The surface this antibody Fv covers is part helix, part strand and part loop, on an endonuclease from Actinomycetota. Every complex described here is a computer model, and every binding outcome is a prediction drawn from such models, with nothing measured.

Target sequence: MNATTTITSKAHAAVRRYLEIKGYAVVEDGWAHGQDAVDFIARDGDALVFITTQVRDNVGEGIPEIARDRKAFERIAAAYLTDADITDCAVRLDTVSLLVIGNDRALLKHHINALGEVG

Starting binder: VH: EVKLVESGGDLVKPGGSLKLSCAASGFTFSDYYMSWVRQTPDKRLEWVATITLDGGVTYYPDSVKGRFTISRDNAKNTLYLQMSSLKSEDTAMYYCARRASYSIGALDYWGQGTTVTVSS VL: DIELTQSPSSLTVTAGEKVTMSCKSSQSLYLRGRDKNNLTWYQQKPGQPPKLLIYWASTRYSGVPDRFTGSGSGRDFTLTISSVQAEDLAVYYCQNYYGSRATFGAGTKLELK

The predicted pose of the binder on its target:
């Protein structure tokens, strides 16, 4: 059995459920183009939200910080809009970090519009 | 136990239409993206359609775009593939497949397949 | 679009031997944000549908025996079976997902003497 697969699958499902509870409508469950990838693409109202996640289960290292790569986001957002034939849509990047602290417990940190906070 | 069962494969003439079904059980169907993948007589695998959780977005390769329509009925745990303007190169075994939640694009369960033959 | 080239197209070995097969991609499959290569392997036994074997180039799917090892990075990937058994008679396919498209290699057929 692969314990890493089980933890990753549980964490991914947990983030998706969190996004749904927050009112997002998940459109893509993982999407990649070029060397870029996101873990989810979802709608939050009229906006199309690209979501990167990171999961850690080593409590001593704290909640993982996700790099906020504007160029990577711009590339993957442009690629997705083209591939899905979407022409007039607000887009943004969110990040979701998860620190697993028990069997059914995790700390979650969600940065809404993560690139807007910088700029 | 995850189970996917395709049906509706048949012998059809070029230009004809056919609708395939895939009955899903053993998992929460609405939590998973679903795909159709076909295997041609030379044993090559070709992806033909993907549909999102609520059916709001669909994806197709150029070879079938405009001719095939993937759909789902989450209340009935059923995936569909409507095929029209069928060509001889559409002859294949058609598989229903579930997209894994822990990767990008891997298909972790496949049905047994249903055979479509397009012949004059 | 990405092309996946598998080699050899077929091979015949004796049970217990080590087998290595190749999947080469026209473009790098490395994903920077994941620090992983998005290459998947499937096993298709005669008369059966394909089954997921390895994802992320080297991660075994649940229940896959330890004798199966995926390796490689960038454009070059390898599936190794350390001691082939009779039930390993199958065609092995590699697959990549890119821009909402899935692409499969042509397969490597493994036969036993």

H: and L: mark the binder's heavy and light chains, and target residues have no prefix. Numbering runs sequentially along each chain. Each mutant is made from, and compared with, the best design so far, called the template.

## Mutant 1: H:28 and L:34

Problem: What is the expected outcome of T to D at position H:28 with R to S at position L:34?

Solution: Probably unchanged binding, so the template stays. Neither residue at H:28 holds a steady contact with the target. Serine gives up the salt bridge from L:R34 to D39, which suggests that this charge pair is dispensable.

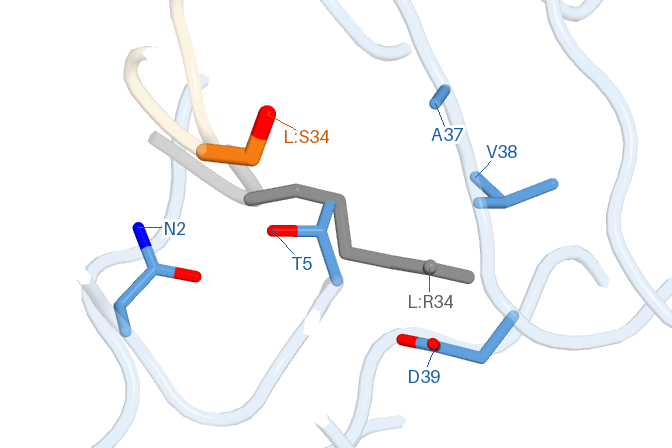
R to S at position L:34 near target A37, V38 and D39, with the old side chain gray, the new one orange and target residues blue. Throughout, dashed lines are the polar contacts of just the one model drawn; the discussion ignores those that don't recur across predictions.

## Mutant 2: L:31

Problem: Is there any binding benefit from L to T at position L:31?

Solution: None. It is a large predicted liability and is dropped. L:L31 rests against A32 and Q35, while the mutant cannot be placed reliably on the target. Threonine is shorter and more polar, and probably cannot replace that packing.

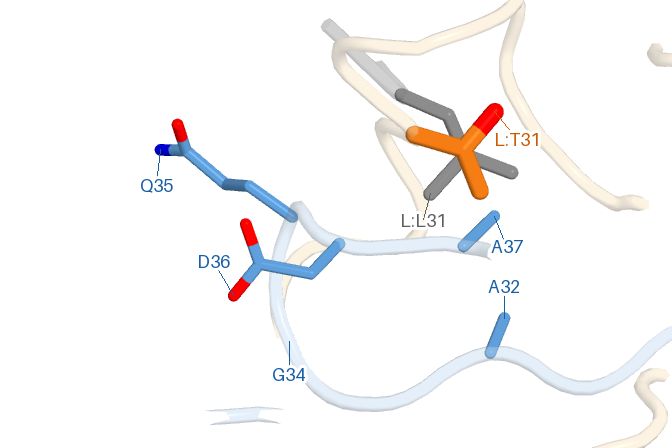
L to T at position L:31, with target A32, G34 and Q35.

## Mutant 3: H:101 and L:31

Problem: Imagine the template with S to Y at position H:101 and L to N at position L:31. How does its affinity compare?

Solution: Predicted affinity is far lower, and neither mutation is kept. H:S101 only grazes S9 and H12, whereas L:L31 packs against A32 and Q35. The mutant has no dependable binding arrangement to inspect. Losing the leucine again is a plausible cause, though the tyrosine may contribute.

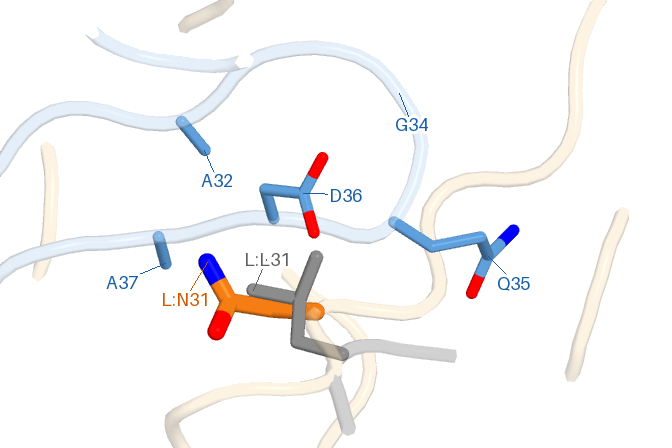
L to N at position L:31, with target A32, G34 and Q35.

## Mutant 4: L:34 and L:99

Problem: If we change R to Y at position L:34 and G to Y at position L:99, do we lose affinity?

Solution: Yes, predicted affinity falls sharply, and the template stays. L:R34 pairs with D39, and L:G99 hydrogen bonds to A32, backbone to backbone. The mutant's placement is too uncertain to read contacts from. Since losing L:R34 is tolerated in mutant 1, crowding at the glycine site is a reasonable suspect, but either tyrosine could be responsible.

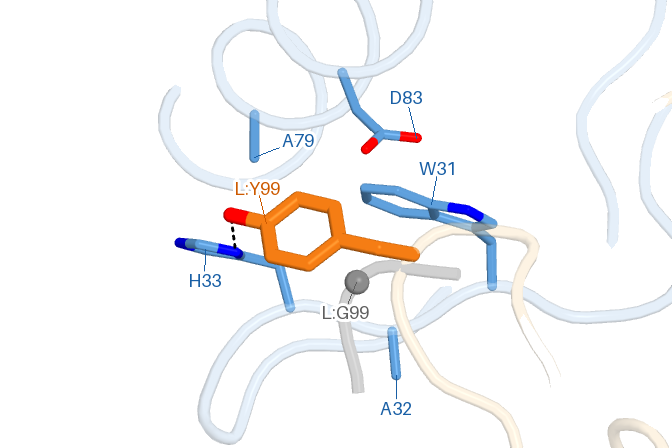
G to Y at position L:99, with target W31, A32 and H33.

## Mutant 5: H:59

Problem: What should we expect from Y to R at position H:59?

Solution: Probably improved binding, and this becomes the template. The tyrosine lies against E28 and hydrogen bonds to it and to Y80. Arginine keeps a bond to Y80 and forms a salt bridge with E28. A positive charge appears to suit this acidic spot better than a neutral hydroxyl.

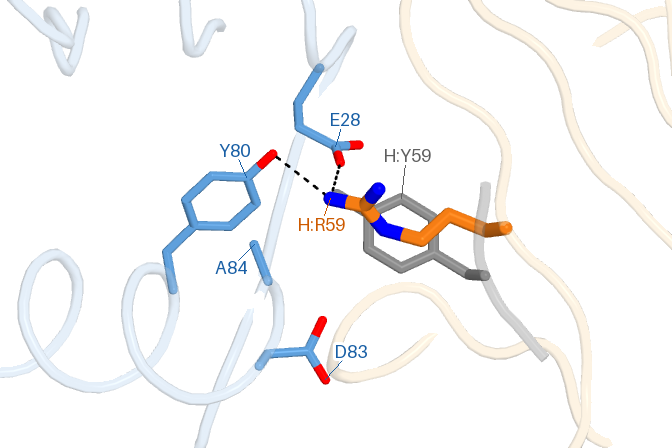
Y to R at position H:59, with target E28, Y80 and D83.

## Mutant 6: H:53 and H:101

Problem: Does binding benefit from L to Y at position H:53 with S to R at position H:101?

Solution: Yes, there is a predicted benefit, and both carry forward. Where leucine touches only R16, H:Y53 spreads across R16, V26 and D29. H:R101 keeps the hydrogen bond that serine makes to S9 in this template and adds packing against S9 and H12. Nearby, H:R99 trades a bond to the D29 backbone for a salt bridge. The larger side chains seem to cover more surface, though the credit cannot be divided.

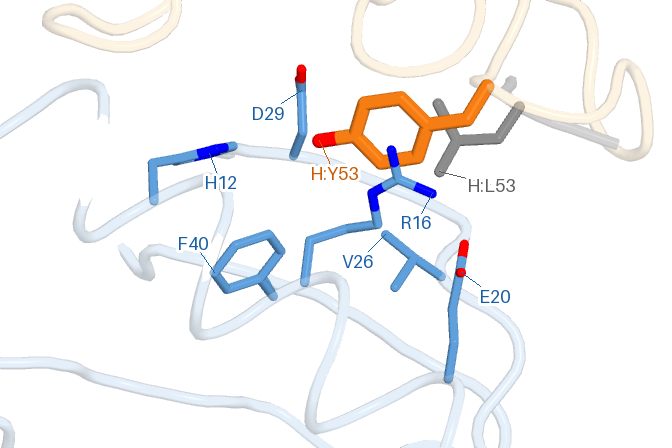
L to Y at position H:53, with target R16, V26 and D29.

## Mutant 7: H:104

Problem: Picture a binder that differs from the template only by I to Y at position H:104. How does its affinity compare?

Solution: It is predicted to be lower, so isoleucine stays. H:I104 touches just G30. Tyrosine also reaches W31, A32, A37 and V38, and hydrogen bonds to D39 and the V38 backbone. However, H:R101 loses its S9 bond and H12 packing, and H:Y102 leaves T5. The ring may win its contacts at its neighbors' expense.

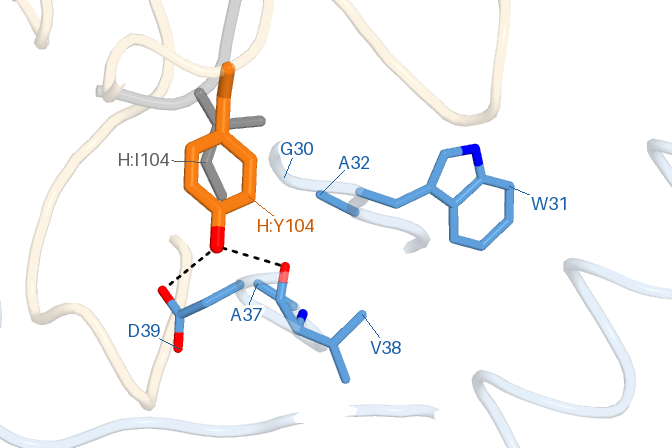
I to Y at position H:104, with target G30, W31, V38 and D39.

## Mutant 8: H:102 and L:101

Problem: Do we lose affinity with Y to N at position H:102 and R to N at position L:101?

Solution: Yes, modeled affinity falls, and both are dropped. H:Y102 covers M1, T5 and T8, while asparagine reaches only T8, and L:S62 loses its bond to the M1 backbone. L:101 has no stable contact either way, so the missing ring is the likelier cause.

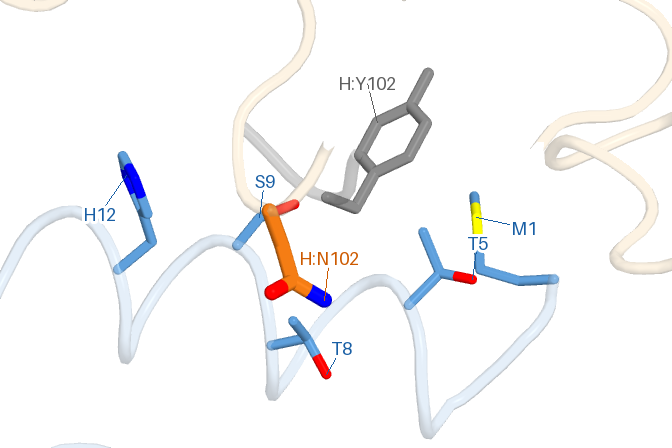
Y to N at position H:102, with target M1, T5 and T8.

## Mutant 9: L:30

Problem: What is the expected effect of Y to L at position L:30?

Solution: Probably unchanged binding, and the template stays. Tyrosine only brushes G34 and Q35. Leucine hydrogen bonds to Q35 through its own backbone, so the side chain here seems to matter little.

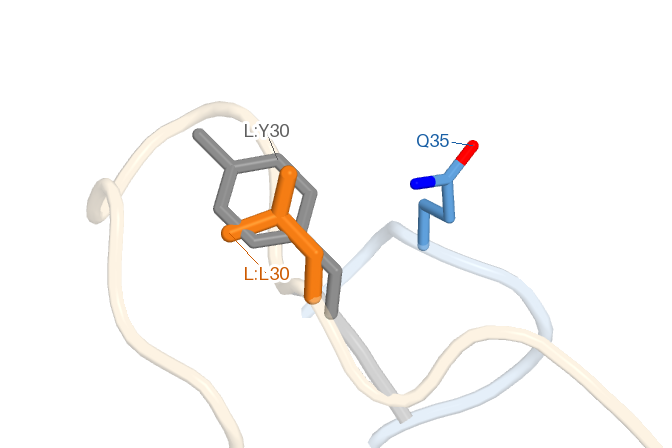
Y to L at position L:30, with target Q35.

## Mutant 10: H:33 and H:53

Problem: Is anything gained from Y to I at position H:33 with Y to D at position H:53?

Solution: No, the pair is a predicted liability and is dropped. H:I33 still lies against E28 and D29 but lacks tyrosine's hydrogen bonds to the backbone of V27, E28 and D29. H:D53 gains a salt bridge to R16, yet gives up V26 and D29 and puts negative charge near E20. Lost packing and repulsion may outweigh the bridge, though neither mutation is tested alone.

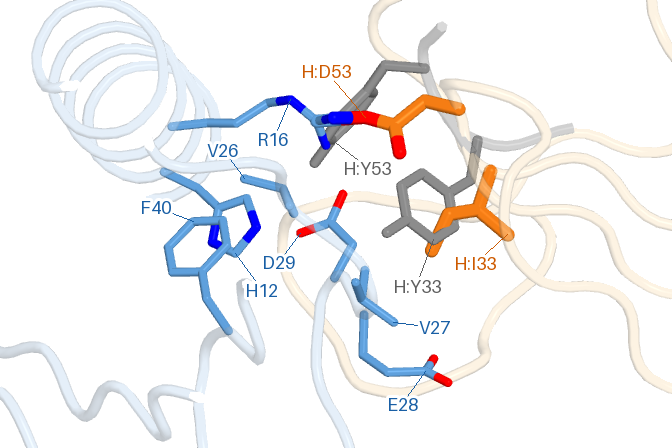
Y to I at position H:33 and Y to D at position H:53, with target R16, V26, E28 and D29.

## Mutant 11: H:53 and L:101

Problem: Imagine Y to F at position H:53 with R to K at position L:101. Where does affinity land?

Solution: Predicted affinity is comparable, so the template stays. Phenylalanine covers R16, V26 and D29 as tyrosine does, suggesting that the ring matters more than its hydroxyl. L:101 again makes no lasting contact.

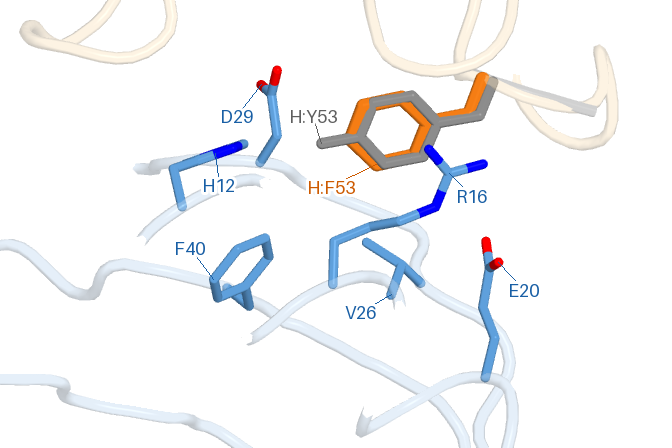
Y to F at position H:53, with target R16, V26 and D29.

## Mutant 12: H:104 and L:32

Problem: If we change I to N at position H:104 and R to H at position L:32, do we lose affinity?

Solution: Yes, predicted affinity drops steeply, and neither is kept. Isoleucine's packing against G30 gives way to faint asparagine contacts with G30, W31 and A32. L:H32 keeps the backbone bond to Q35 but loses arginine's other Q35 contacts and its salt bridge to D36. Weakened contact at either site could explain the drop.

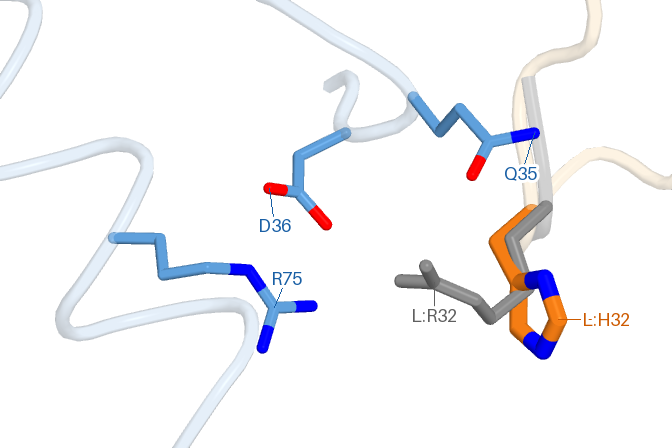
R to H at position L:32, with target Q35, D36 and R75.

## Mutant 13: H:102 and L:98

Problem: What outcome is expected from Y to K at position H:102 with Y to F at position L:98?

Solution: Probably much weaker binding, so the template stays. Lysine touches S9 in place of M1, T5 and T8. L:F98 still rests against H33 and G34 but has no hydroxyl to bond with the G34 backbone. Both losses may count, and the first echoes mutant 8.

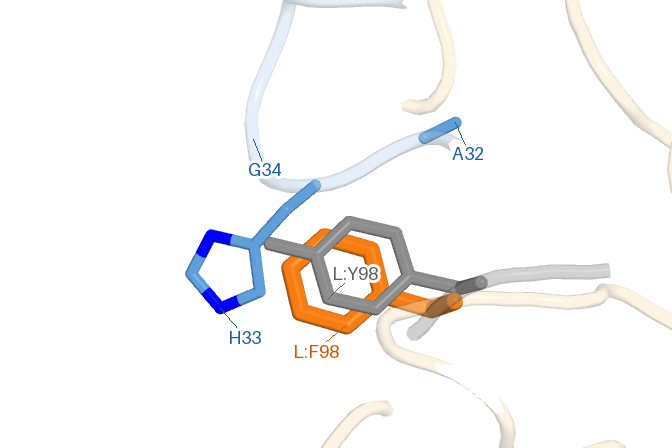
Y to F at position L:98, with target A32, H33 and G34.

## Mutant 14: H:33 and L:32

Problem: Is there any benefit from Y to I at position H:33 with R to S at position L:32?

Solution: Yes, a predicted benefit, and both join the template. L:S32 keeps arginine's packing and hydrogen bonds with Q35, shedding both the D36 salt bridge and a positive charge close to R75. H:I33 retains only the D29 packing, losing tyrosine's bonds to the target backbone, while L:Y97 gains a bond to E28. Relief of repulsion may help, but the mutations are not separated. The result also hints that H:D53 is the greater burden in mutant 10.

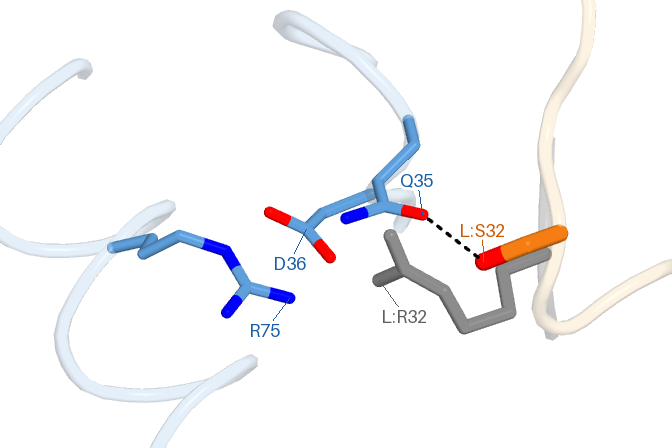
R to S at position L:32, with target Q35, D36 and R75.

## Mutant 15: H:99 and L:98

Problem: Suppose the template takes R to K at position H:99 and Y to R at position L:98. How does its affinity compare?

Solution: Computed affinity is lower, and both are dropped. H:K99 preserves the D29 salt bridge and adds packing and a backbone bond there. L:R98 preserves the H33 packing and G34 bond. These local contacts do not explain the decline, although elsewhere H:R101 loosens its hold on S9 and H:Y102 leaves T5.

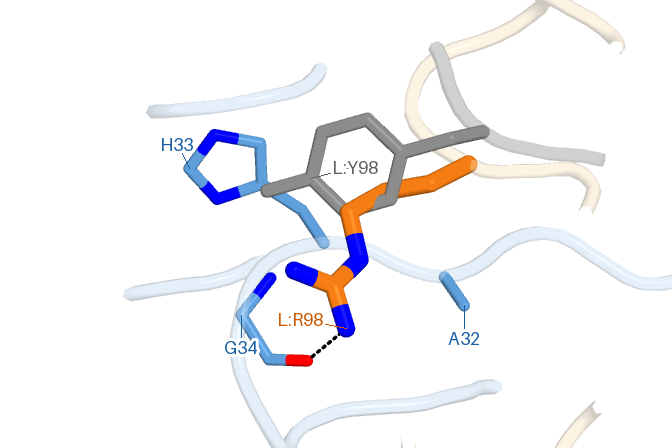
Y to R at position L:98, with target A32, H33 and G34.

## The resulting design

Mutant 14 is the best overall, with predicted binding far better than the start. It carries Y to I at position H:33, L to Y at position H:53, Y to R at position H:59, S to R at position H:101 and R to S at position L:32.

Final binder: VH: EVKLVESGGDLVKPGGSLKLSCAASGFTFSDYIMSWVRQTPDKRLEWVATITYDGGVTRYPDSVKGRFTISRDNAKNTLYLQMSSLKSEDTAMYYCARRARYSIGALDYWGQGTTVTVSS VL: DIELTQSPSSLTVTAGEKVTMSCKSSQSLYLSGRDKNNLTWYQQKPGQPPKLLIYWASTRYSGVPDRFTGSGSGRDFTLTISSVQAEDLAVYYCQNYYGSRATFGAGTKLELK

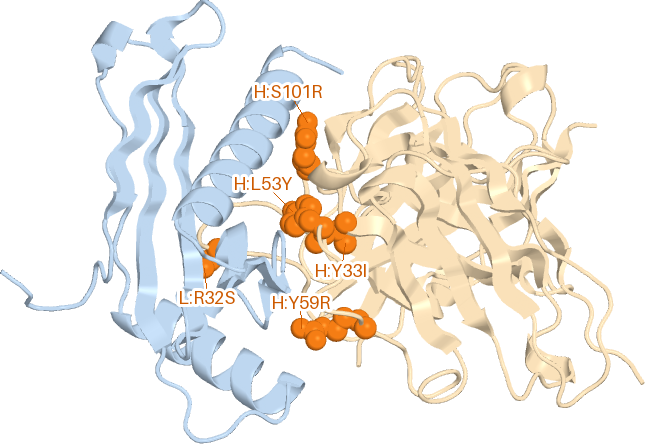
The whole final complex, with the target pale blue, the binder pale orange and side chains that differ from the start as orange spheres.

## What this target wants

The predictions favor positive charge facing the acidic E28 and D29, most clearly arginine at H:59, alongside the original H:R99. They favor an aromatic ring at H:53 across R16 and V26, adopted together with arginine at H:101 along S9 and H12. Tyrosine at H:102 appears to suit the surface around M1, T5 and T8.

From G30 to Q35, the models favor medium-sized hydrophobic side chains: leucine at L:31 and isoleucine at H:104. Paired mutations give less certain support for keeping L:Y98 and L:G99, and for combining a small polar serine at L:32 with isoleucine at H:33.

The predictions argue against short polar residues at L:31, tyrosine's bulk at H:104, and probably an acid at H:53 or loss of the ring at H:102. Extra contacts alone do not bring better predicted binding, particularly when H:R101 and H:Y102 give up some of theirs.